# Substitutions in a minibinder against an Acinetobacter transglycosylase

A helical glutamine stands at the centre of this binding site, with side chains from two binder helices gathered around it. It belongs to the target, a transglycosylase SLT domain-containing protein from Acinetobacter baumannii, and the binder is an 83-residue minibinder. Every structure and outcome here is a computed prediction, and none rests on a binding measurement.

Target sequence, possibly one domain of the protein: GIAKANNFAQIESLYGLPAGTLAALILQESGADAGARSPTGAIGLFQTTSVFRKQYGLNAKSSTEEIATAAAKDLSKHLADFGAMDKALMAYNAGAGGLRTYLKGGLSDSKRK

Starting binder: MEEELEKEIEKQLKLFRSLMEEASKTLSKSRFERLRRKYEKKLDAFLATEDRYSARIRLALLKAITELFMIDVIREAEEQEEE

The glutamine is target Q28. The binder approaches it with K42 from helix 2 and with L61, I65 and L68 from helix 3. Helix 3 also runs along target D86, L89, M90 and Y102, while binder K41 forms a salt bridge with target D33. Each round makes one substitution in the best design so far and compares the result with that design.

## Round 1: L68N

With L68N in binder helix 3, the design ranks far lower. The leucine lies against target Q28, M90 and N93, whereas the asparagine version cannot be placed reliably on the target. A shorter, polar side chain probably makes a poor replacement for leucine's hydrocarbon surface beside the methionine.

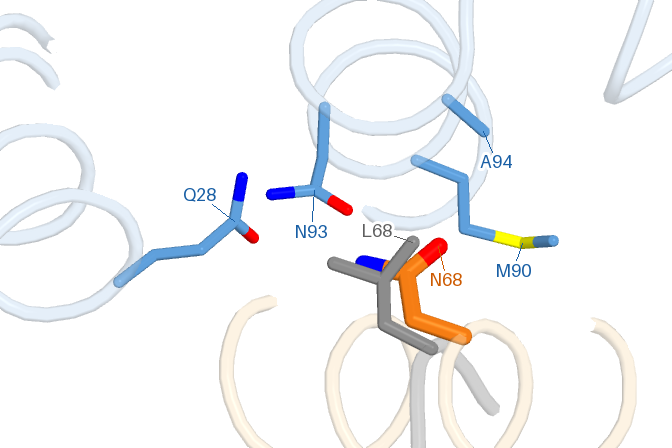
L68N near target Q28, M90 and N93, with the old side chain gray, the new one orange and target residues blue. The close-ups each come from a single predicted structure, whose polar contacts are dashed; the description keeps to bonds found in a majority of the models.

## Round 2: L68T

L68T also ranks far lower, again without a trustworthy model of the complex. Threonine has a methyl group, but it is short and carries a hydroxyl, so it may lack the reach and nonpolar bulk to span target Q28, M90 and N93.

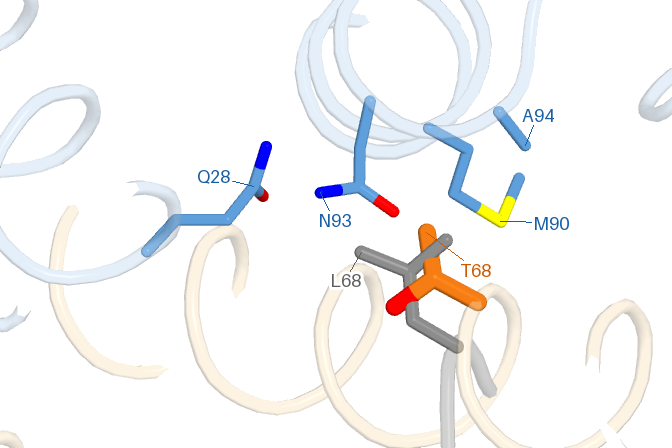
L68T beside target Q28, M90 and N93.

## Round 3: M70R

M70R, in helix 3, ranks far higher and becomes the best design so far. Both methionine and arginine only graze target Y102, so the contacts do not explain the gain. A charged side chain may simply suit this peripheral position better than a nonpolar one.

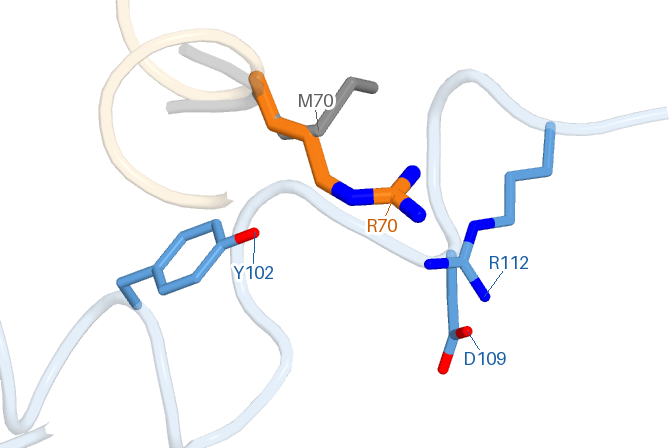
M70R with target Y102, D109 and R112.

## Round 4: I65L

The design ranks higher with I65L, which is carried forward alongside M70R. Either side chain rests against target Q28. Leucine branches farther from the backbone and generally suits helices better, which may improve the fit. The gain comes even though binder K42 loses its hydrogen bond to the backbone of target E29.

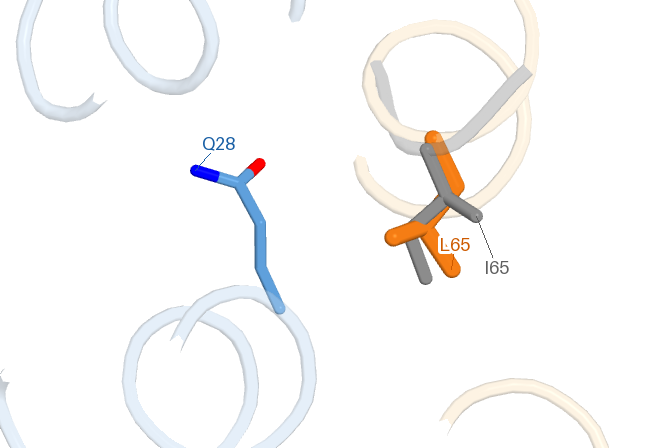
I65L next to target Q28.

## Round 5: L61V

Shortening a helix 3 leucine with L61V ranks far lower. Leucine reaches target A24, L27 and Q28, but valine retains only A24. Binder Y53 gains contact with target A24 and a hydrogen bond to the backbone of A23, yet these apparently cannot make up for the lost packing.

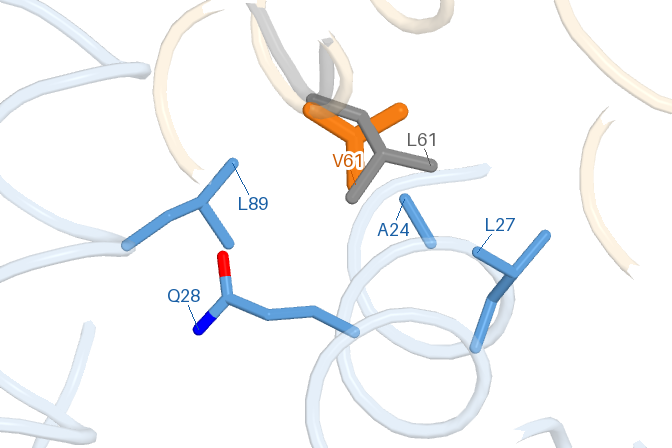
L61V among target A24, L27, Q28 and L89.

## Round 6: E67A

E67A ranks far lower. The glutamate, on helix 3, touches target M90 and Y102 and hydrogen bonds to the tyrosine. Alanine still touches both but cannot form that bond, which suggests that the carboxylate supplies something contact alone does not.

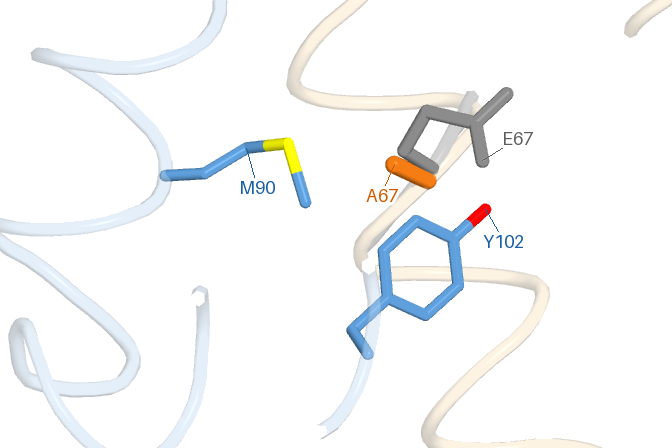
E67A facing target M90 and Y102.

## Round 7: E67K

Reversing the charge with E67K likewise ranks far lower. Lysine keeps contact with target M90 and Y102 and adds a salt bridge to target D86. Like alanine, though, it loses the hydrogen bond to Y102, so that shared loss is the likeliest cause.

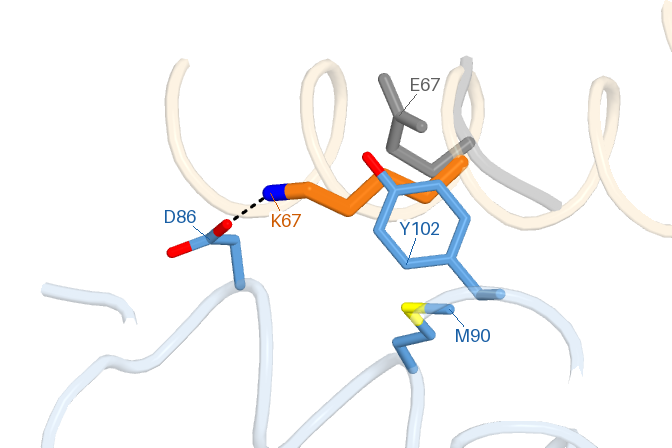
E67K with target D86, M90 and Y102.

## Round 8: K42N

In helix 2, K42N ranks lower. Asparagine preserves the hydrogen bond to the backbone of target Q28 but loses the packing that lysine's long chain makes against that residue. This may account for the drop, although contacts also shift elsewhere: binder Y53 trades target L27 for G20, and binder I57 trades target P18 for T21.

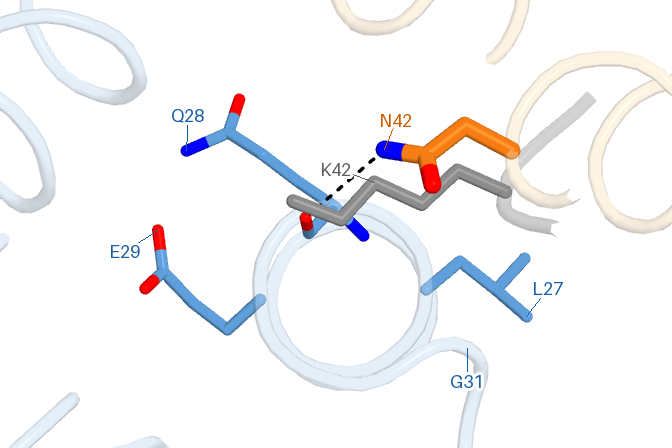
K42N near target L27, Q28, E29 and G31.

## Round 9: L65Y

L65Y ranks far lower. Leucine sits against target Q28, while the tyrosine version yields no dependable bound arrangement. Since isoleucine and leucine both fit here, the larger, rigid ring probably exceeds the space available.

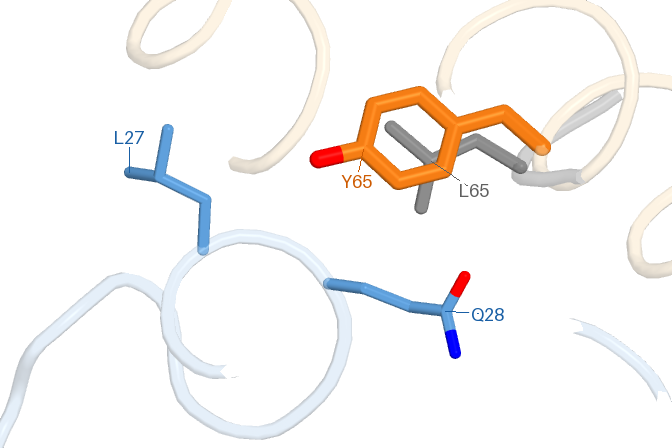
L65Y beside target L27 and Q28.

## Round 10: A64F

Enlarging a helix 3 alanine with A64F leaves the design ranked far lower. The alanine's methyl group nestles against target D86 and L89. With phenylalanine the binder's placement becomes uncertain, plausibly because the helices approach too closely to admit a ring.

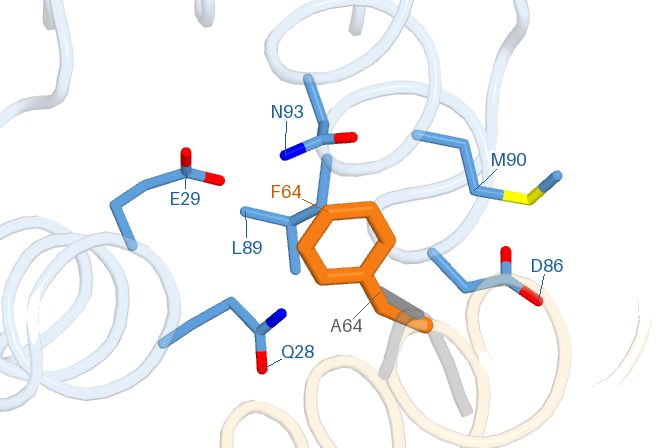
A64F amid target Q28, D86, L89, M90 and N93.

## Round 11: I74R

I74R ranks about the same and is not kept. Isoleucine, late in helix 3, only brushes target Y102, whereas arginine lies against it. The added contact brings no clear predicted benefit at this edge of the site.

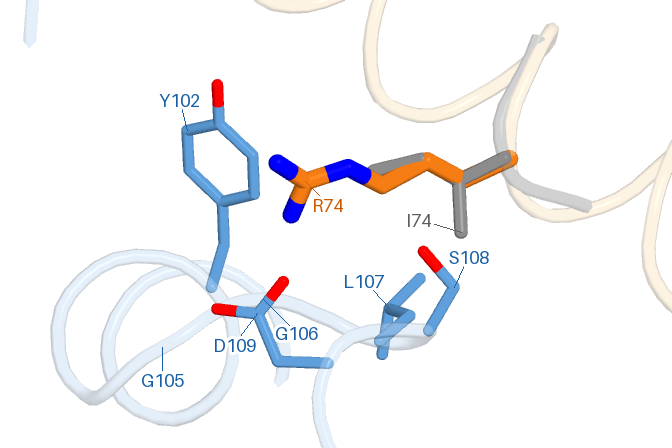
I74R near target Y102, L107 and D109.

## Round 12: F46T

The ranking is essentially unchanged by F46T, so the helix 2 phenylalanine stays. Both side chains have only marginal contact with target L27, which may be why such different chemistry is tolerated. Meanwhile, binder Y53 exchanges its contact with target A23 for one with G20.

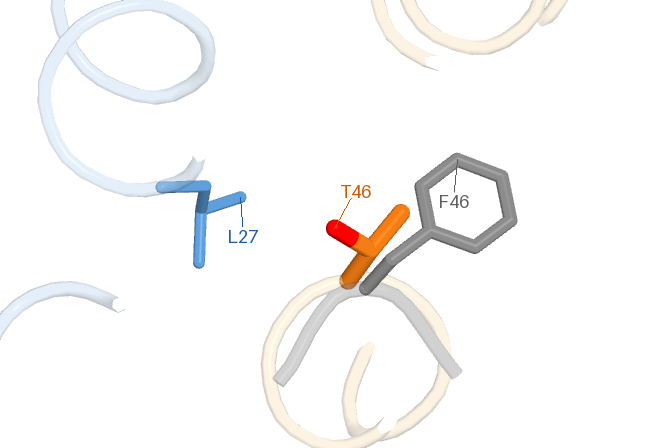
F46T beside target L27.

## Round 13: L68K

L68K ranks far lower. Leucine's contacts with target Q28, M90 and N93 give way to a complex that cannot be modelled with confidence. Lysine has ample length but ends in a charge. Together with asparagine and threonine, it suggests that this position needs nonpolar bulk as well as reach.

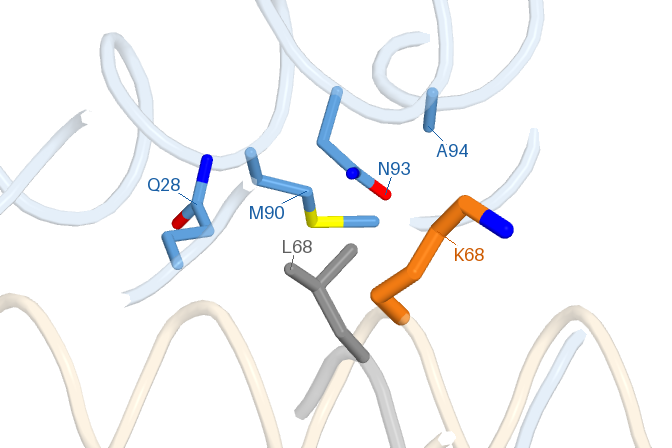
L68K with target Q28, M90 and N93.

## Round 14: Y53L

Y53L, in the loop between helices 2 and 3, ranks higher and joins M70R and I65L in the best design so far. Tyrosine leans on target A23 and L27, while leucine settles against target G20. Glycine has no side chain, so a compact nonpolar group may be able to sit close to the backbone there, though the contacts alone do not establish why this is preferred.

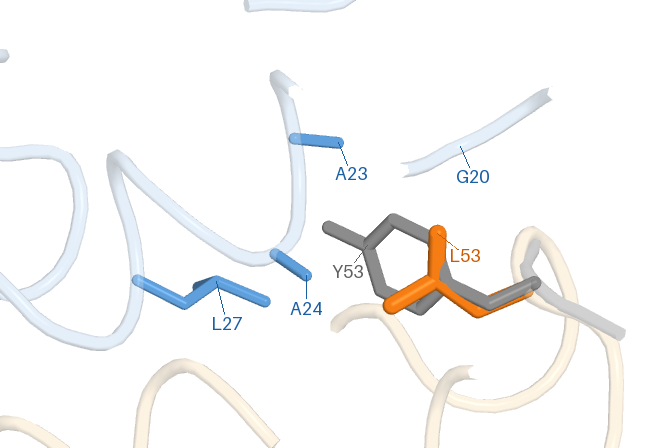
Y53L near target G20, A23, A24 and L27.

## Round 15: I57L

I57L ranks level with the best design so far and is not adopted. The helix 3 isoleucine skims target P18 through T21, A24 and M85. Leucine makes firmer contact with target G20, and binder L53 gains target A24, but the two similar side chains appear interchangeable.

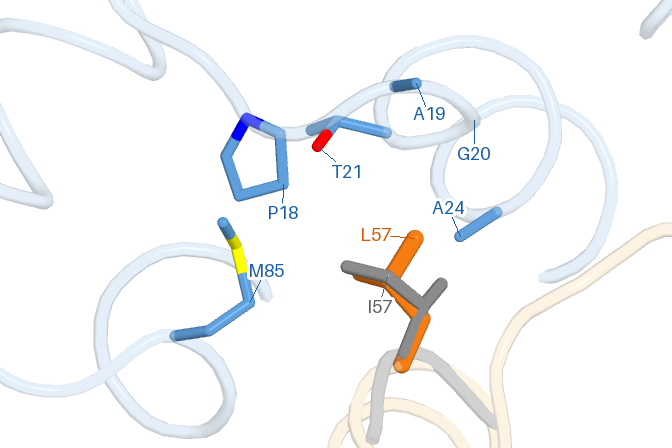
I57L with target P18, G20, T21, A24 and M85.

## Round 16: T49H

T49H makes little difference to the ranking, and the threonine remains. From helix 2, threonine scarcely reaches target L27, while histidine touches both L27 and target I2. Covering more of this nonpolar rim with a polar ring seems to add little.

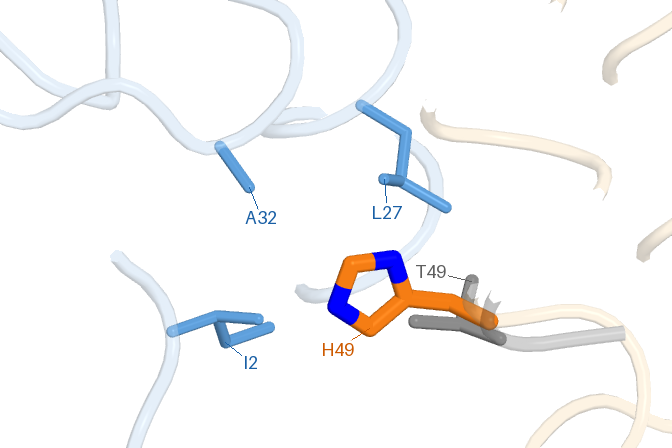
T49H near target I2, L27 and A32.

## Round 17: I57H

With I57H, the design ranks far lower. Where isoleucine makes only light contact, histidine presses against target P18, G20 and T21 and hydrogen bonds to both the side chain and backbone of T21. However, binder L53 loses its contact with target G20. The ring may disturb the neighbouring packing or pay a price for burying polar atoms, problems that leucine at position 57 would avoid.

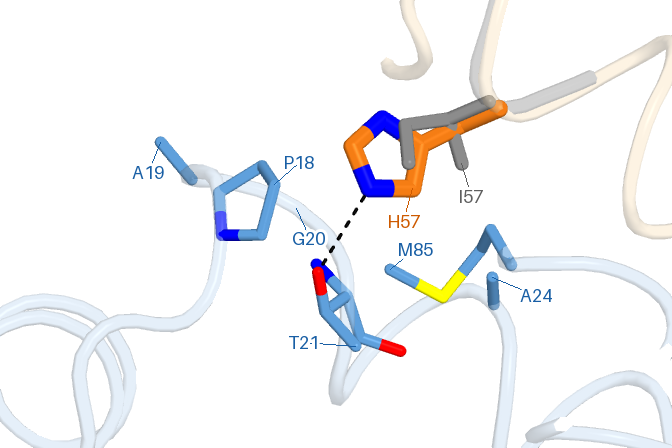
I57H with target P18, G20, T21, A24 and M85.

## The resulting design

The best design overall carries Y53L, I65L and M70R. It ranks far higher than the starting binder, and its interface is predicted with confidence. In this model, binder R70 rests against target Y102, and binder I71 touches both Y102 and L107.

Final binder: MEEELEKEIEKQLKLFRSLMEEASKTLSKSRFERLRRKYEKKLDAFLATEDRLSARIRLALLKALTELFRIDVIREAEEQEEE

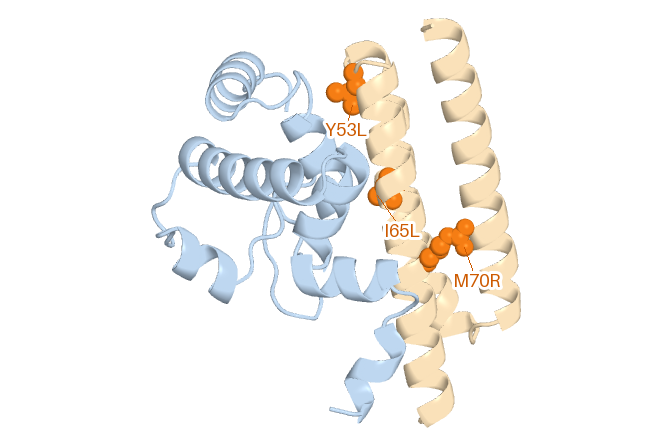
The whole final complex, with the target pale blue, the binder pale orange and the side chains changed by Y53L, I65L and M70R as orange spheres.

## What this target wants from a binder

The predictions favor a closely fitted, largely aliphatic face on binder helix 3, arranged around target Q28. Leucine at binder position 61 reaches target A24, L27 and Q28, leucine at 65 flanks Q28, and leucine at 68 spans Q28, M90 and N93. A small alanine at 64 suits the close approach to target D86 and L89.

Around this core, the models favor binder E67 for its hydrogen bond to target Y102, and the long K42 for packing against target Q28 while bonding to its backbone. The salt bridge from binder K41 to target D33 persists but is untested. At the margins, arginine is preferred to methionine at binder position 70, and leucine to tyrosine at 53. Binder positions 46, 49 and 74 tolerate the replacements tried, and 57 accepts isoleucine or leucine.

The predictions argue against shortening binder L61, putting polar or charged groups at 68, giving up the glutamate at 67, or placing rings at 57, 64 or 65. On this surface, a new hydrogen bond or salt bridge is not expected to improve binding if it comes at the cost of the existing fit.